# Antibody variants against a MoaD/ThiS family protein

The target was a MoaD/ThiS family protein from Methanotrichaceae: MRALKIRIRADGLVTERTVDLDRDLTYDQLFMLLNINPETVVALLEGHPVPADDLVEAKDLEIVRVVSSG

The starting antibody Fv, with its heavy chain (HC) and light chain (LC) each numbered sequentially: VH: EVQLVESGGGLVQPGGSLRLSCAASGFTFSDYWMNWVRQAPGKGLEWVGEIQPKQLGSTTHYAESVKGRFTISRDDSKNSLYLQMNSLKTEDTAVYYCARTETGTINVVLSPTGLDPWGQGTTVTVSS VL: DIVMTQTPLSLSVTPGQPASISCKSSQSLSDFFGVQMLNWVLQKPGQSPQRLIYEASKRASGVPDRFSGSGSGTDFTLKISRVEAEDVGVYYCMQDLPLPTFGQGTKLEIK

Predicted structure:
């Protein structure tokens, strides 16, 4: 079991939480576990987007809502 | 029994420095966000700052009124939280409490659920 | 900073009667997950503050069920259904959405 700090930036608000993980997950699987539609967000690792099928190995992750134009 | 005990308060002159301590017992101190909150005489509560667990980098945040003058630190081997106060002003006169950020789990997400417990407080008086 | 405004600032209540305290925030206190990041804290005379309500409506352990919290967004209420002598003290709302800020406090006295 390991701790992951997530920082979610949406609508001018930053929500910071700790997620306890008991197994290896891809970013897609993490979003599903958090009940976040993966089409609405982008995960950033040190400011760089990460592939959705990569394993989550970082301790700190930023999740940014993508503003849809329609 | 979960306990927080502050110490180190006293009388100092404006421009002086003082270091407060908070001794924790009865819980795994290293897992928790810790806070300082103060209360000026006859006034309400004012959050001073926080420090994150070591495993999350021990990051600190401060109220604007103390930023640059106060420094929060922790020593997990001694179950202790510290507040270094420099360039003290008369406005810093208050009872200083340490408080633990309590957490709850929703699914796998840990969320803050308020401050619990609080210590008994230690009094800082900044006067000429 | 999120400004927290409490009304009334002082309340005098006959024992057994209800009491109600309002707390308004300058911004919504709903986090990304829809959780209302609003707490109520009680400071009894001569004592340290103690946690009373968290997430707007959840009672902390050991808090009697005559205390209830409600509200969402920017408007929140603490109610005491039947005030008792031991309820005397100052009640603070506190948000912890980004960094904590407190309301001014509401002093509850027995009439």
């Amino acid at each position: 079991m390991r701790a992951l700090k997530i920082r979610i930036r949406a609508d001018g608000l930053v929500t910071e939480r700790t997620v306890d993980l008991d197994r290896d997950l891809t970013y897609d699987q993490l979003f599903m576990l958090l009940n976040i539609n993966p089409e609405t967000v982008v995960a950033l690792l040190e400011g760089h987007p990460v592939p959705a099928d990569d394993l989550v190995e970082a301790k700190d992750l930023e999740i940014v809502r993508v503003v849809s134009s329609g | 029994e979960v306990q927080l005990v502050e110490s180190g308060g006293g009388l100092v002159q404006p421009g002086g420095s003082l270091r407060l301590s908070c001794a924790a017992s009865g819980f795994t101190f290293s897992d928790y966000w810790m806070n300082w909150v103060r209360q000026a005489p006859g006034k309400g509560l004012e959050w001073v700052g926080e420090i994150q667990p070591k495993q999350l980098g021990s990051t600190t945040h401060y109220a604007e009124s103390v930023k640059g003058r106060f420094t929060i630190s922790r020593d997990d081997s001694k179950n202790s939280l510290y507040l270094q106060m420099n360039s003290l002003k008369t406005e810093d006169t208050a009872v200083y409490y340490c408080a633990r950020t309590e957490t709850g789990t929703i699914n796998v997400v840990l969320s803050p659920t308020g401050l619990d417990p609080w210590g008994q407080g230690t009094t800082v008086t900044v006067s000429s | 900073d999120i400004v927290m405004t409490q009304t009334p600032l002082s309340l005098s209540v006959t024992p057994g009667q209800p009491a109600s305290i309002s707390c308004k925030s300058s911004q919504s206190l709903s986090d990304f997950f829809g959780v209302q990041m609003l707490n109520w804290v009680l400071q009894k005379p001569g004592q340290s503050p103690q946690r009373l309500i968290y997430e707007a409506s959840k009672r902390a352990s050991g808090v009697p069920d005559r205390f209830s919290g409600s509200g969402s967004g920017t408007d929140f209420t603490l109610k005491i259904s039947r005030v008792e002598a031991e309820d005397v003290g100052v009640y603070y709302c506190m948000q912890d959405l980004p960094l904590p800020t407190f309301g001014q406090g509401t002093k509850l006295e027995i009439k």

Every structure and every effect on binding described here was computed, not measured.

## The HC CDR3 loop

For the HC Val109 to Thr variant, the predicted affinity held roughly steady. Valine had rested against target Arg17, and the similarly shaped threonine kept that contact, added a hydrogen bond to it and reached target Val19. However, neighbouring HC Val108 lost its contacts with target Val19 and Asp20, which may have cancelled the gain. The starting design remained the template for further mutation.

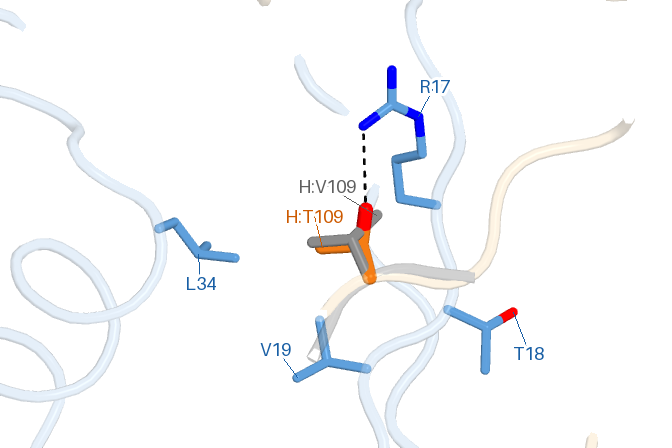
HC Val109 to Thr, with the old side chain in gray, the new one in orange, and target Arg17, Thr18, Val19 and Leu34 in blue. Throughout, dashed lines are the polar contacts of just the one model drawn; only those that persist from model to model count as bonds in the text.

Once HC Val108 to Asn was introduced, the modelled interaction strengthened. Asparagine still lay against target Leu33 but gave up valine's contact with target Val19 and its backbone hydrogen bond with target Asp20. The gains came elsewhere: HC Leu56 engaged target Lys5, and LC Phe32 reached target Val41, suggesting that the whole antibody had settled a little differently. This variant became the template.

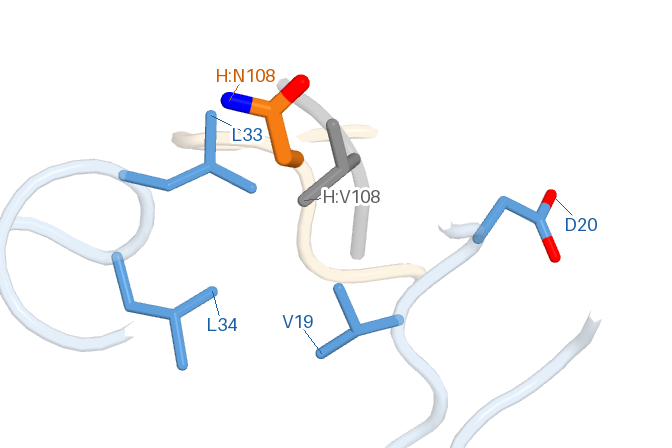
HC Val108 to Asn, beside target Val19, Asp20, Leu33 and Leu34.

HC Pro112 to Trp was expected to weaken the complex severely. Proline had only grazed target Arg17, yet with tryptophan the antibody could not be placed reliably on the target. The large ring may not have fitted, or the loop may have needed proline's rigidity.

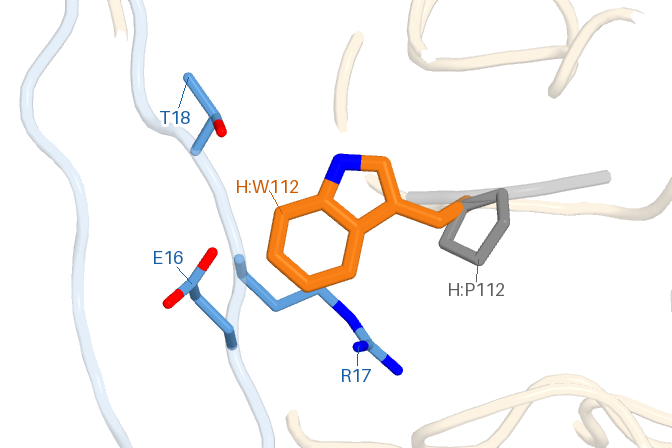
HC Pro112 to Trp, overlaid on the template's pose near target Glu16, Arg17 and Thr18.

In predicted binding, the HC Asn108 to Gly variant was greatly impaired. Asparagine had leaned on target Leu33, whereas glycine yielded no dependable bound structure. Removing the side chain plausibly cost that contact and made the loop too flexible.

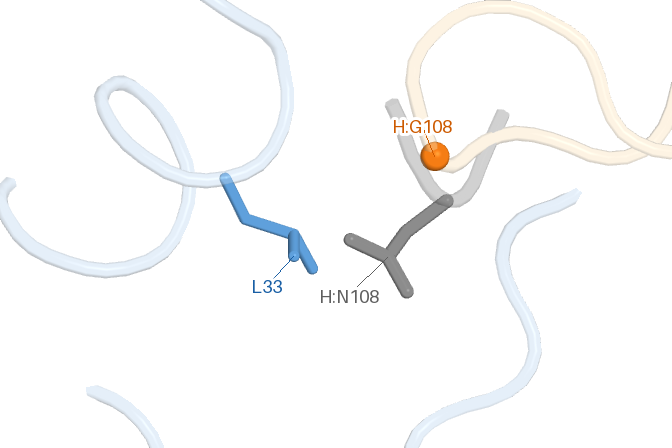
HC Asn108 to Gly, next to target Leu33.

The HC Asn107 to Ser variant, modelled with the target, appeared to be a weaker binder. Asparagine had brushed target Leu33, Leu34 and Asn35, while the shorter serine made no consistent contact. Despite some gains nearby, HC Gln52 lost its hydrogen bonds to target Lys5 and Glu16, so the cost may have been paid in HC CDR2. The template kept HC Asn107, Asn108 and Pro112.

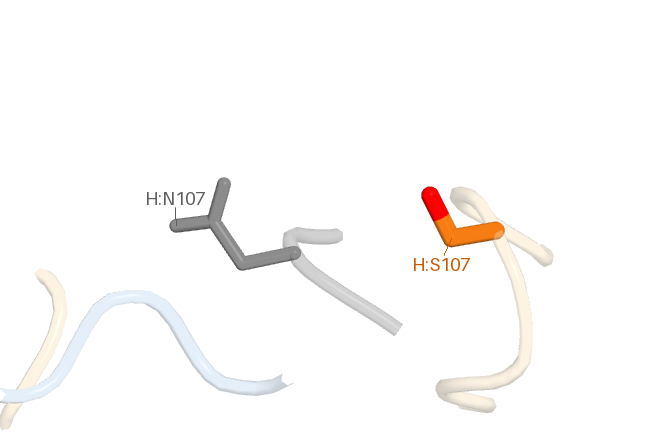
HC Asn107 to Ser, with the template overlaid on the variant's pose and no target residue near enough to draw.

## LC CDR1 and the edges of the interface

For the LC Phe32 to Glu variant, the predicted affinity fell sharply. The phenyl ring had nestled among target Ile8, Ile36, Val41 and Arg65, and without it no convincing complex emerged. Although glutamate could in principle pair with arginine, this patch was mostly hydrophobic, and burying a charge there was probably costly.

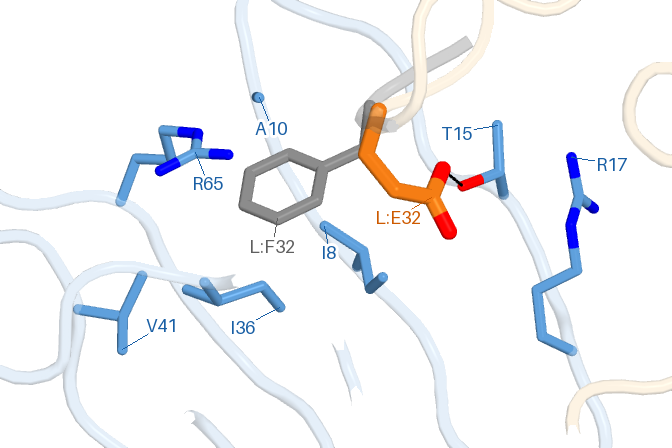
LC Phe32 to Glu, among target residues including Ile8, Ile36, Val41 and Arg65.

Once HC Asn107 to Tyr was introduced, the modelled interaction weakened greatly. Light contact with target Leu33, Leu34 and Asn35 gave way to an uncertain binding arrangement. With both a smaller and a larger replacement scoring below it, asparagine seemed to offer a size and polar geometry that suited this spot.

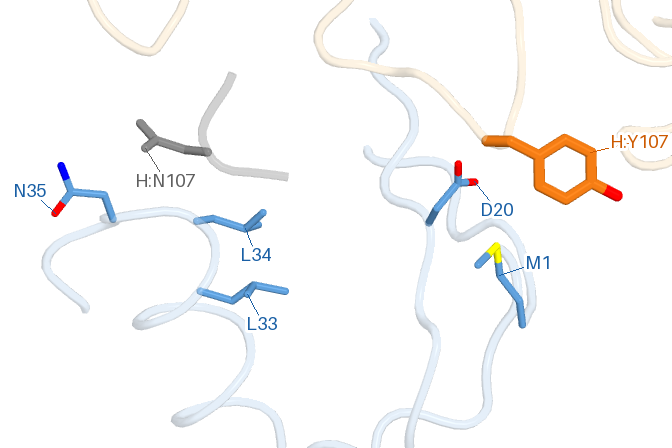
HC Asn107 to Tyr, superimposed on the template's pose near target Met1, Asp20, Leu33, Leu34 and Asn35.

HC Thr59 to Asp was expected to leave the complex about as stable as before. This CDR2 threonine had only skimmed target Lys5, and aspartate formed a salt bridge with it, while HC Leu56 lost its packing against the same lysine. Salt bridges often bring little net benefit, because both charges must shed water to pair. The mutation was not kept.

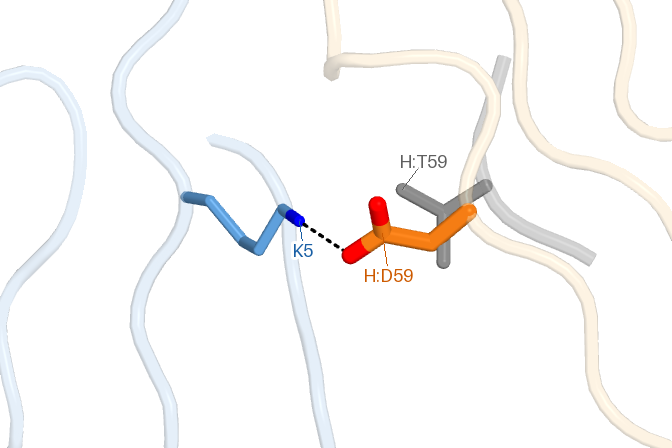
HC Thr59 to Asp, beside target Lys5.

Binding-wise, the LC Met37 to Tyr variant was predicted to be badly impaired. The CDR1 methionine had made marginal contact with target Arg17, and tyrosine left the antibody's placement unresolved. So faint a contact did not explain the loss, though a rigid ring might have disturbed the antibody's own packing.

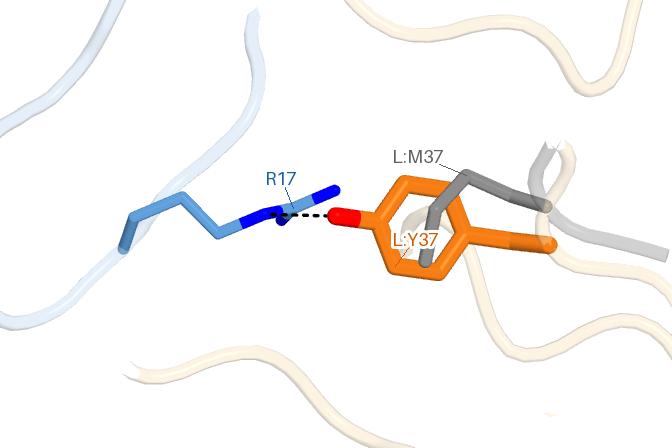
LC Met37 to Tyr, near target Arg17.

Modelled in the complex, the HC Asn108 to Leu variant seemed to bind more weakly. Like the original valine, leucine touched target Leu33 and made a backbone hydrogen bond with target Asp20. Meanwhile, HC Leu56 lost its hydrogen bond to target Lys5, and LC Phe32 left target Val41. Both had been gained with asparagine, which suggested that aliphatic residues here fitted locally at the expense of other loops.

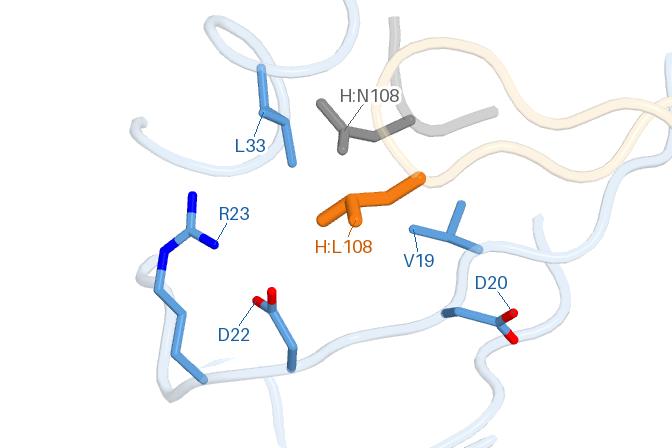
HC Asn108 to Leu, with target Val19, Asp20, Asp22, Arg23 and Leu33.

For the LC Phe32 to Thr variant, the computed affinity declined steeply. No trustworthy pose replaced the one in which the ring met target Ile8, Ile36, Val41 and Arg65. Since threonine is neutral, this result and the glutamate one together pointed to a need for a large nonpolar surface. The template still differed from the start only by HC Asn108.

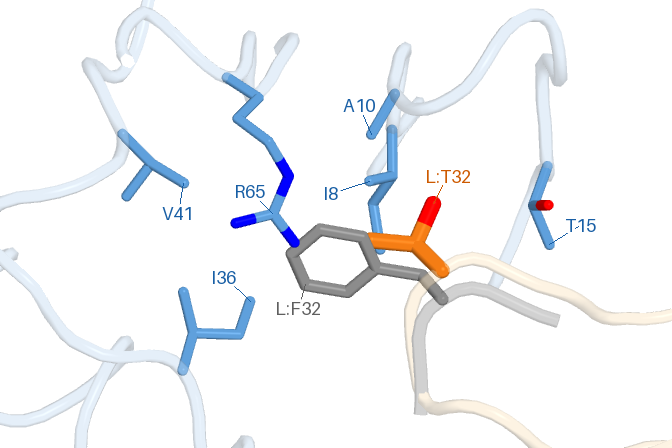
LC Phe32 to Thr, among target Ile8, Ala10, Thr15, Ile36, Val41 and Arg65.

## Around target Thr18 and Asp20

Once HC Leu110 to Ile was introduced, the predicted interaction strengthened. Both CDR3 residues lay against target Thr18 and paired with it backbone to backbone, and the one new contact was a hydrogen bond from HC Asn108 to the backbone of target Asp20. Isoleucine branches at its beta carbon and favors extended conformations, so it may have steadied the loop along the target strand. The mutation joined the template.

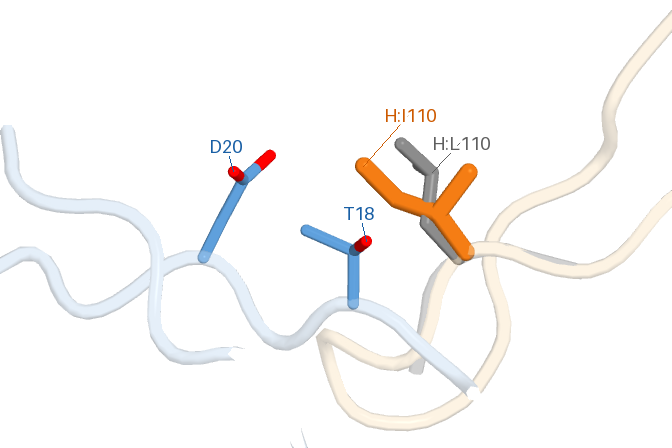
HC Leu110 to Ile, alongside target Thr18 and Asp20.

HC Gln55 to Arg was expected to strengthen the complex. The CDR2 glutamine had found no lasting partner, whereas the longer, positively charged arginine reached target Ala3 and formed a salt bridge with target Asp20. HC Asn108 lost its hydrogen bonds to that aspartate, but HC Trp33, Leu56 and Asn107 gained packing against target Thr18, Ala3 and Asn35, respectively. This added packing may explain why the charge pair helped where the one from HC Asp59 had not. HC Arg55 was carried forward.

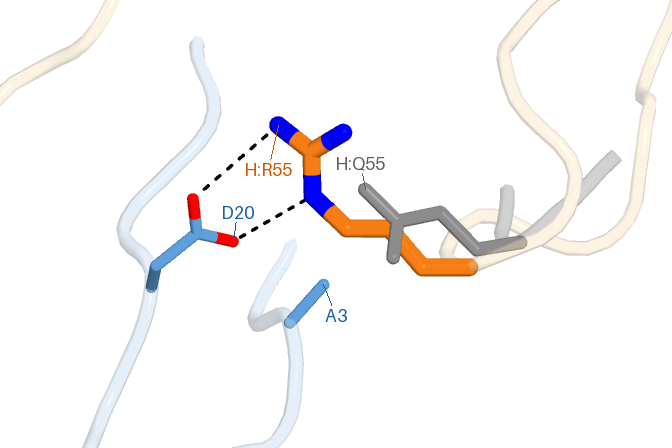
HC Gln55 to Arg, with target Ala3 and Asp20.

## The CDR3 loops along target Leu13 to Arg17

In predicted binding, the LC Leu97 to Lys variant was severely impaired. Leucine had covered target Leu13 and Thr15, with a backbone hydrogen bond to target Arg17, while lysine merely skirted target Leu13 and Val14. LC Phe32 also slipped away from target Val41 and Arg65. A charged side chain probably suited this largely nonpolar stretch poorly, especially near a positive arginine.

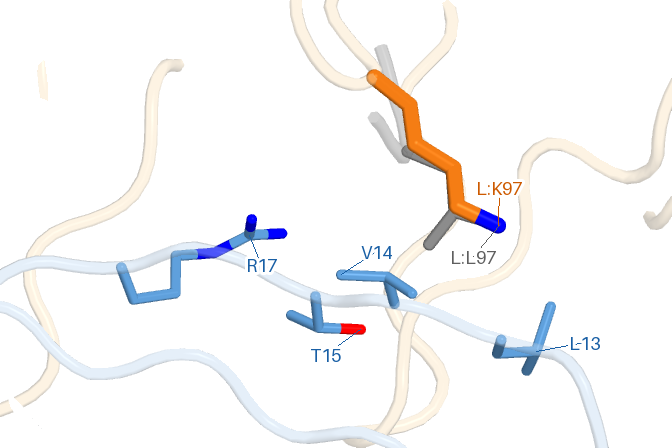
LC Leu97 to Lys, facing target Leu13, Val14, Thr15 and Arg17.

The LC Pro98 to Thr variant, modelled with the target, seemed little different as a binder. Proline had lightly touched target Leu13, Val14 and Thr15, and threonine settled against Leu13 without altering contacts elsewhere. The position tolerated the swap, but the template stayed as it was.

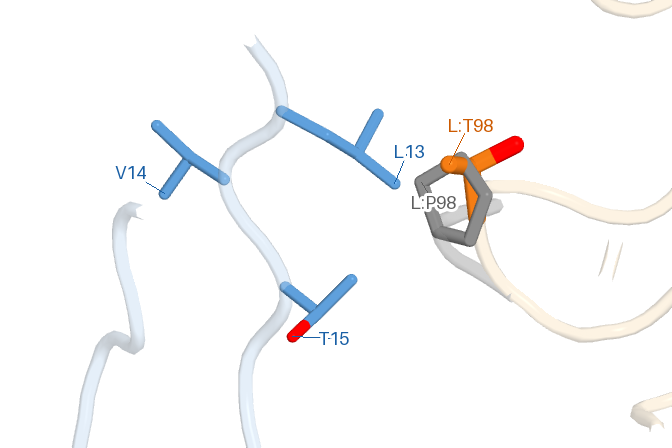
LC Pro98 to Thr, near target Leu13, Val14 and Thr15.

For the HC Val109 to His variant, the predicted affinity dropped markedly. Histidine met target Arg17 and Leu34 just as valine had, so its own contacts did not account for the result. Farther away, HC Gln52 lost target Glu16, LC Phe32 lost target Val41, and LC Leu97 lost target Thr15. Given that threonine had been tolerated earlier, the bulkier ring may have nudged the antibody out of position. Valine was retained.

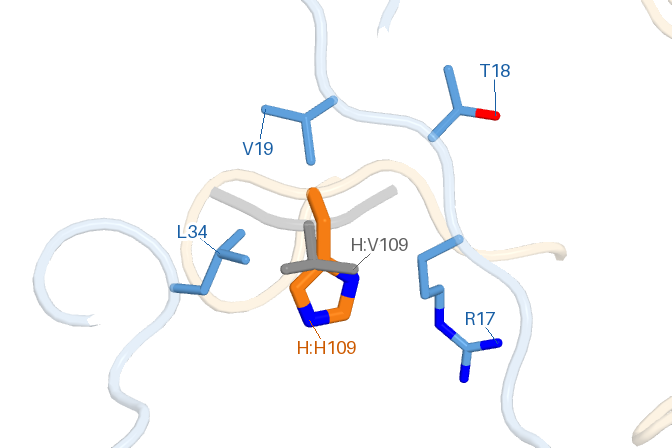
HC Val109 to His, beside target Arg17, Thr18, Val19 and Leu34.

## The interface as a whole

The best design combined HC Gln55 to Arg, HC Val108 to Asn and HC Leu110 to Ile. It had a confidently modelled interface and was predicted to bind far better than the start.

Its sequence was: VH: EVQLVESGGGLVQPGGSLRLSCAASGFTFSDYWMNWVRQAPGKGLEWVGEIQPKRLGSTTHYAESVKGRFTISRDDSKNSLYLQMNSLKTEDTAVYYCARTETGTINNVISPTGLDPWGQGTTVTVSS VL: DIVMTQTPLSLSVTPGQPASISCKSSQSLSDFFGVQMLNWVLQKPGQSPQRLIYEASKRASGVPDRFSGSGSGTDFTLKISRVEAEDVGVYYCMQDLPLPTFGQGTKLEIK

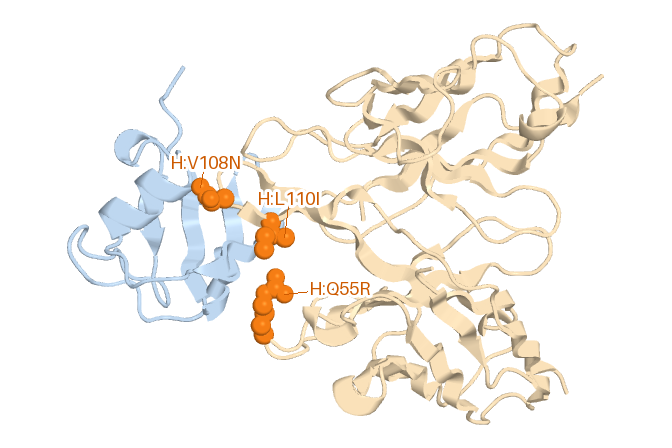
The whole final complex, with the target in pale blue, the antibody in pale orange and the side chains that differ from the start as orange spheres.

On the light chain, the predictions favored hydrophobic anchors: an aromatic ring at LC 32 against target Ile8, Ile36, Val41 and Arg65, and leucine at LC 97 over target Leu13 and Thr15. In HC CDR3, they favored asparagines at 107 and 108 near target Leu33 to Asn35, then compact, beta-branched residues at 109 and 110, the latter pairing with the backbone of target Thr18.

Polar contacts completed the preferred interface, notably HC Arg55 opposite target Asp20. LC Asp31 and HC Ser111 held target Arg17, and HC Gln52 bridged target Lys5 and Glu16, although these three antibody residues were never varied.

The predictions disfavored charged or small polar residues at LC 32, lysine at LC 97, serine at HC 107, and glycine or aliphatic residues at HC 108. They also argued against bulky aromatic rings at HC 107, HC 109, HC 112 and LC 37, even where the existing residue hardly reached the target.